User: The target is methylated-DNA--protein-cysteine methyltransferase from Candidatus Peregrinibacteria.

Target sequence: MPITLLKSHIETPIGYLEVSGTEQGITSITFLDEKPDTVQSDNVHRDVVSQLNEYFDGKRTAFHSLQLSYPATEFQIQVWDTLMNVPFGETISYGELAKRSGHNGAARAVGTAMNVNPLPLIIPCHRVLPADRSLGDYAFGAERKRWLLEHEASHRSTSSGSKKVM

Starting minibinder: RLKFEELRKALGWSREEAIFFVNYYLALKSGEIEGFEKNPLYHELKELYEKAREKFSEEDFDELIEYLESQ

Expert: Every structure and effect on binding described here comes from computation, not experiment.

User: Is the binder worse after p.Asn39Tyr than the starting reference?

Expert: Yes, it is predicted to bind worse. In a binder loop, Asn39 rests against target Pro71, and tyrosine also reaches target Tyr70. However, binder Leu45 leaves target Pro71, and binder Leu68 trades target Asn115 for a backbone hydrogen bond to target Thr112. These shifts may outweigh the added packing.

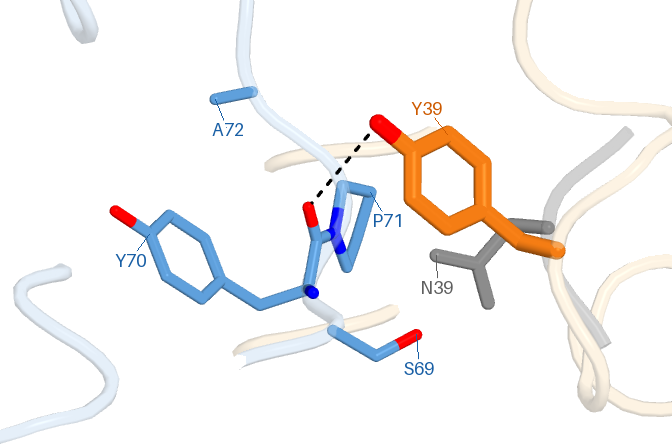
The p.Asn39Tyr site, with the old side chain gray, the new one orange and target residues, including Tyr70 and Pro71, blue. Dashes in these pictures mark polar contacts in a single prediction; the text goes by what most predictions agree on, which may be fewer bonds.

User: Does p.Val22Lys weaken binding?

Expert: Yes, predicted binding falls sharply. Val22, on binder helix 2, sits against target Val116, whereas the lysine variant cannot be placed reliably. A long, charged side chain probably suits this hydrophobic spot poorly.

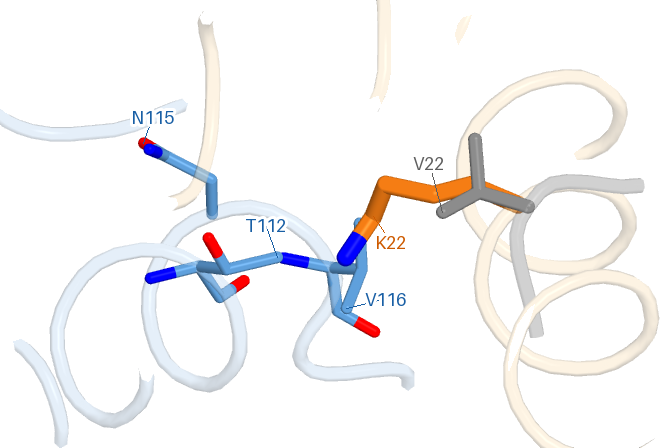
The p.Val22Lys variant overlaid on the earlier pose, near target Val116.

User: Is the p.Ser70Asn variant better, worse or the same as the reference?

Expert: Better in the predictions, so it becomes the reference. Ser70, on binder helix 5, has no consistent partner. The longer asparagine hydrogen-bonds to target Arg108, which plausibly explains the gain.

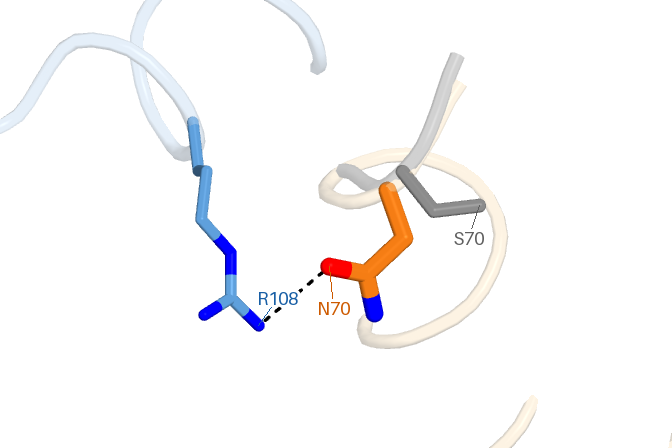
The p.Ser70Asn site beside target Arg108.

User: Should a variant with p.Glu16Leu, p.Phe20Met and p.Phe36Tyr keep, gain or lose binding?

Expert: It is expected to lose heavily, and its placement is uncertain. Leucine cannot make binder Glu16's salt bridge to target Lys7 or hydrogen bond to target Ser28. In the reference, binder Phe20 grazes target Leu5 and Thr27, and binder Phe36 covers target Pro71 and Ala72, so any of the substitutions could contribute.

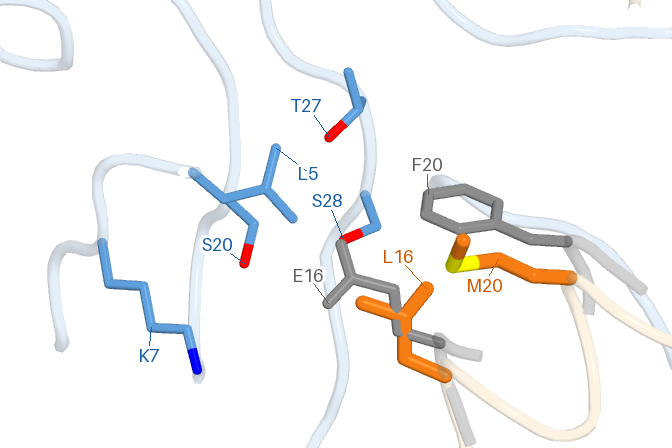
The p.Glu16Leu and p.Phe20Met sites near target Leu5, Lys7 and Ser28.

User: Is the binder worse after p.Val22Trp?

Expert: Yes, far worse by prediction, with no dependable bound arrangement. Tryptophan is hydrophobic like valine, so its bulk may be the problem beside target Val116.

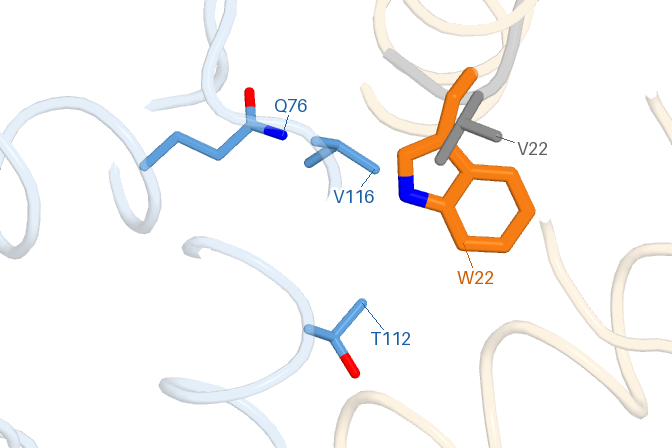
The p.Val22Trp site with target Gln76, Thr112 and Val116.

User: Do p.Arg15Gln and p.Phe20Ile weaken binding?

Expert: Yes, the modelled loss is large. On helix 2, Gln15 stays against target Phe140 but exchanges arginine's hydrogen bonds to the backbone of target Asn115 and Asn117 for one to target Ala139. Binder Ile20 loses phenylalanine's light contacts. Their separate effects are unknown.

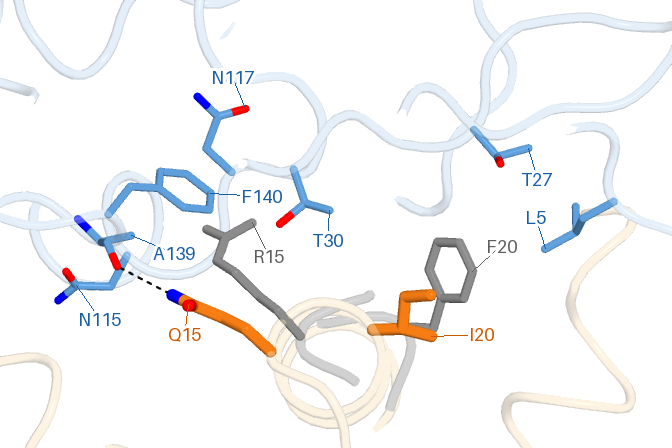
The p.Arg15Gln and p.Phe20Ile sites with target Leu5, Asn115 and Phe140.

User: Is p.Asn39Tyr with p.Glu44Tyr better, worse or the same?

Expert: Better as computed, and both enter the reference. Binder Tyr39 spreads across target Ser69, Tyr70 and Pro71, while binder Phe20 and Asn23 also engage target Tyr70. On helix 4, Tyr44 still touches target Ile3 but loses glutamate's hydrogen bond to its backbone. Since Tyr39 alone hurt the starting design, its value may depend on context.

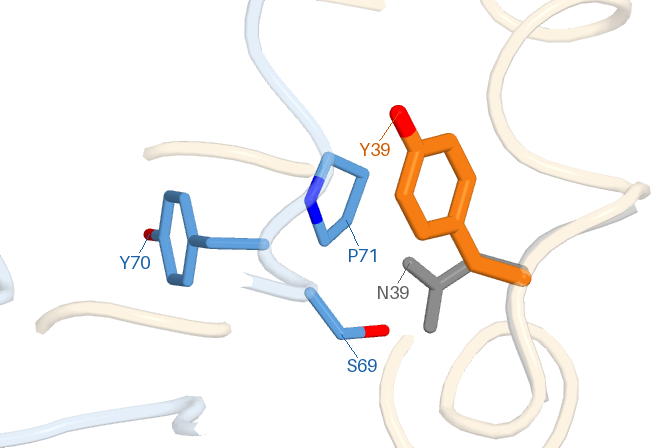
The p.Asn39Tyr site alongside target Ser69, Tyr70 and Pro71.

User: Would you expect p.Ala27Asp with p.Gln71Ala to keep, gain or lose binding?

Expert: A large loss is predicted, without a trustworthy pose. Binder Ala27 only brushes target Thr73, as the binder's terminal Gln71 does target Asn115 and Asp137. These faint contacts explain little, though burying aspartate's charge could be costly.

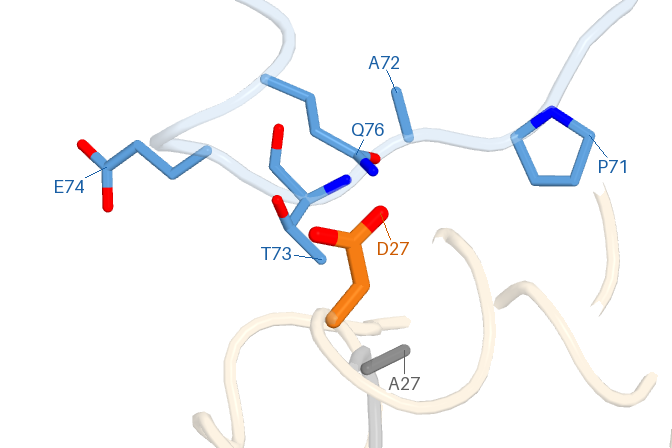
The p.Ala27Asp variant overlaid on the earlier pose, near target Thr73 and Glu74.

User: Is the binder worse after p.Glu16Pro and p.Val22Tyr?

Expert: Yes, predicted binding is much worse. Binder Pro16 touches target Thr30, giving up glutamate's hydrogen bonds to target Ser20 and Ser28. Binder Tyr22 still meets target Val116, but helix 2 loses target Tyr70. Proline may distort that helix, and tyrosine may crowd it.

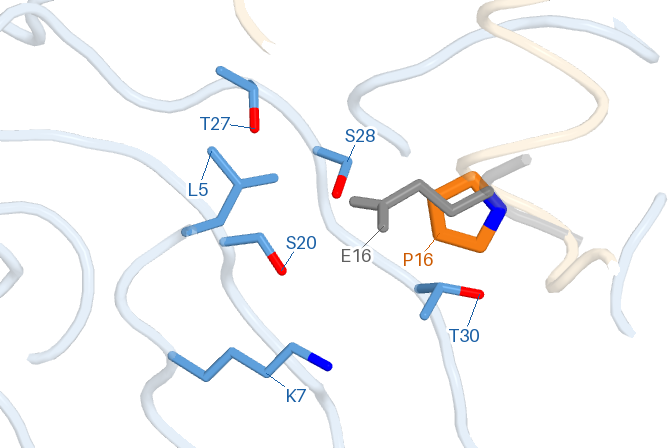
The p.Glu16Pro site with target Ser20, Ser28 and Thr30.

User: Does p.Pro40Glu weaken binding?

Expert: No, modelled binding looks about the same, so the reference stays. The binder's loop proline rests on target Gln24, and glutamate adds hydrogen bonds to target Thr22, Glu23 and Gln24. Repulsion from target Glu23 and helix 2's lost contacts with target Tyr70 may cancel the benefit.

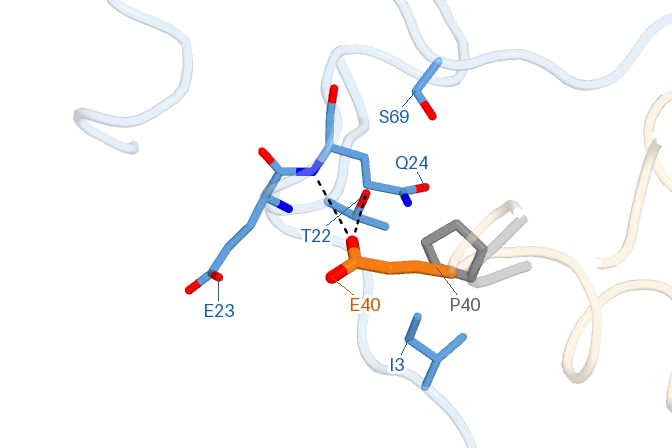
The p.Pro40Glu site with target Thr22, Glu23 and Gln24.

User: Is p.Leu26Ile with p.Pro40Glu better, worse or the same?

Expert: Better by prediction, and both are carried forward. Binder Glu40 hydrogen-bonds to target Thr22 and Gln24 and touches target Ile3. On helix 2, Ile26 adds glancing contacts with target Thr112 and Val116, and binder Asn23 now engages that valine too. Since Glu40 alone was neutral, Ile26 appears to tip the balance, by itself or in partnership.

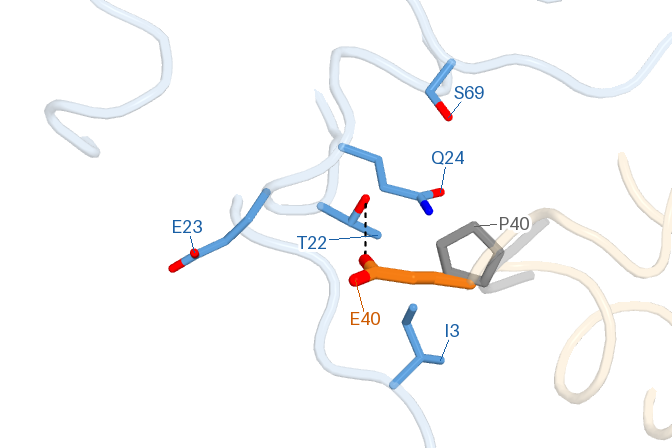
The p.Pro40Glu site with target Ile3, Thr22 and Gln24.

User: Should p.Arg15Gln, p.Asn23Trp and p.Phe36Ile together keep, gain or lose binding?

Expert: A severe loss is expected, and no reliable complex emerges. Tryptophan probably cannot reproduce binder Asn23's hydrogen bonds to target Gln76 and Val116. Binder Arg15's bond to target Asn115 and binder Phe36's packing against target Pro71 are also at risk, so the cause is unresolved.

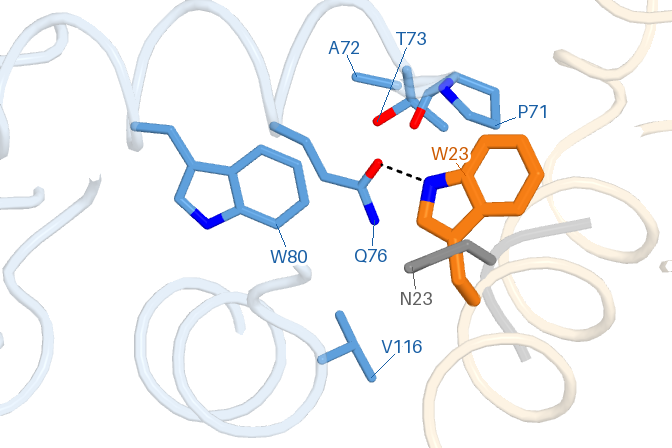
The p.Asn23Trp site with target Gln76, Trp80 and Val116.

User: Is the binder worse after p.Glu32Lys and p.Asn70Pro?

Expert: Yes, far worse in the model. On helix 3, Lys32 retains target Thr73 but loses glutamate's hydrogen bond to the backbone of target Glu74. Binder Pro70 touches target Gly111 instead of bonding to target Arg108, and binder Glu69 loses its backbone bond to target Thr112. Either substitution could be responsible.

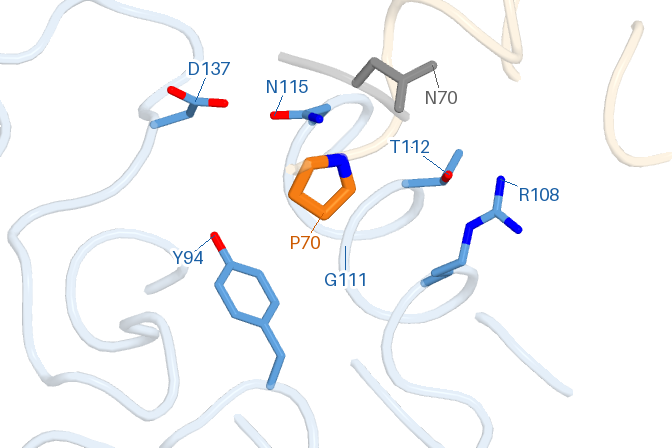
The p.Asn70Pro site near target Arg108 and Gly111, with the old binder overlaid on the new pose.

User: Do p.Leu41Ile, p.His43Glu and p.Leu45Gln weaken binding?

Expert: No, they strengthen predicted binding, and all three join the reference. On helix 4, Ile41 extends leucine's contact with target Thr27 to target Ile3 and Pro71. Before and after, binder position 43 has no stable partner and position 45 merely skims target Pro71. Isoleucine's fit is a plausible cause, but no variant isolates it.

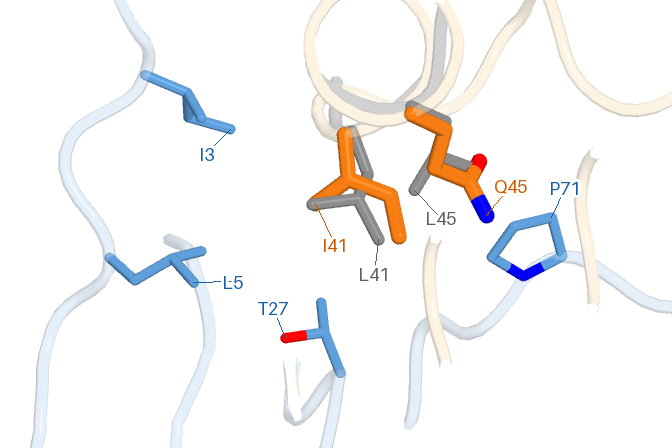
The p.Leu41Ile and p.Leu45Gln sites with target Ile3, Thr27 and Pro71.

User: Is the variant with p.Ala27Thr, p.Lys38Asn and p.Glu69Gln better, worse or the same?

Expert: Worse, as computed. Binder Thr27 sits more firmly on target Thr73, and binder Asn38 gains a backbone hydrogen bond to target Gln24. However, the binder's neutral Gln69 loses the salt bridge to target Arg108, which may outweigh both.

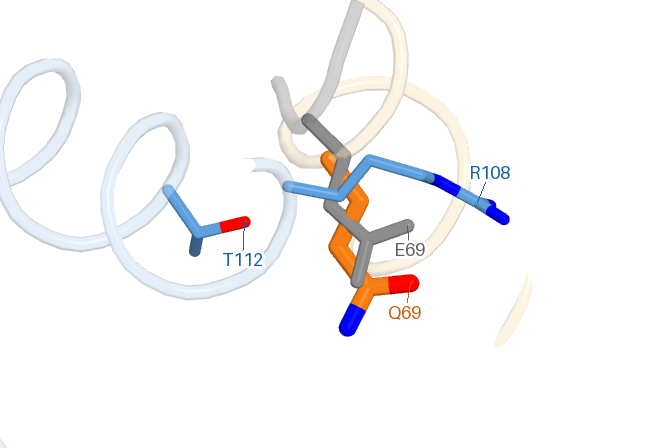
The p.Glu69Gln site with target Arg108 and Thr112.

User: Would p.Glu16Lys with p.Ala27Leu keep, gain or lose binding?

Expert: It is expected to lose binding. Charge reversal at binder position 16 creates a salt bridge to target Glu18, but turns the one with target Lys7 into repulsion and drops the hydrogen bond to target Ser28. Binder Leu27 covers target Pro71 through Thr73, while binder Ile26, Phe36 and Tyr39 shed contacts, possibly through crowding. The two effects cannot be separated.

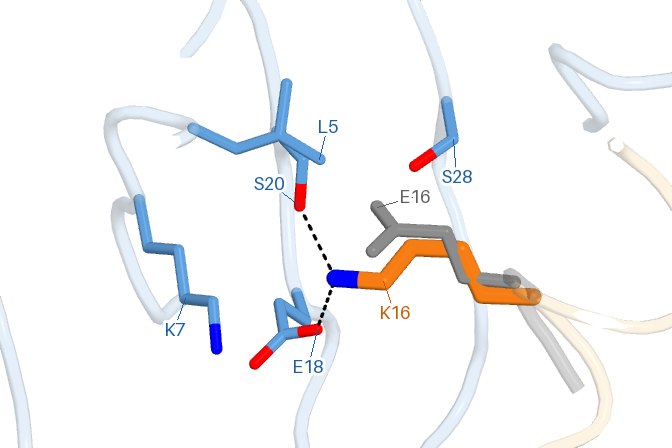
The p.Glu16Lys site with target Lys7, Glu18 and Ser28.

User: Which design is best overall, and what does this target want?

Expert: The best carries p.Leu26Ile, p.Asn39Tyr, p.Pro40Glu, p.Leu41Ile, p.His43Glu, p.Glu44Tyr, p.Leu45Gln and p.Ser70Asn. It is predicted to bind far better than the start, with a confidently modelled interface.

Its sequence: RLKFEELRKALGWSREEAIFFVNYYIALKSGEIEGFEKYEIYEYQKELYEKAREKFSEEDFDELIEYLENQ

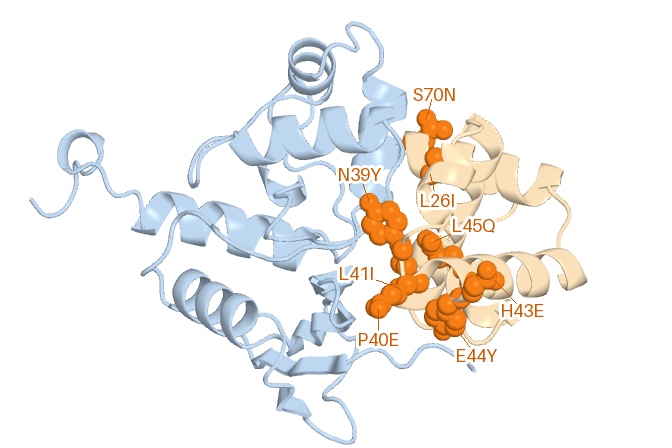
The whole complex, with the target pale blue, the binder pale orange and substituted side chains as orange spheres.

On binder helix 2, the predictions favor compact hydrophobic residues, Ile19, Val22 and Ile26, around target Val116, with binder Phe20 against target Leu5. Polar anchors accompany them: binder Arg15 to the backbone of target Asn115, binder Glu16 to target Lys7 and Ser28, and binder Asn23 to target Gln76.

Around target Pro71, they favor the binder's aromatic Phe36 and Tyr39 and branched Ile41, flanked by binder Glu32 and Glu40 hydrogen-bonding to target Glu74 and Thr22, respectively. Target Arg108 is best met by an acid at binder position 69 and an amide at 70.

They disfavor lysine or large rings at binder position 22. On the less direct evidence of combined substitutions, they also disfavor helical prolines, enlarging binder Ala27 and replacing the polar anchors.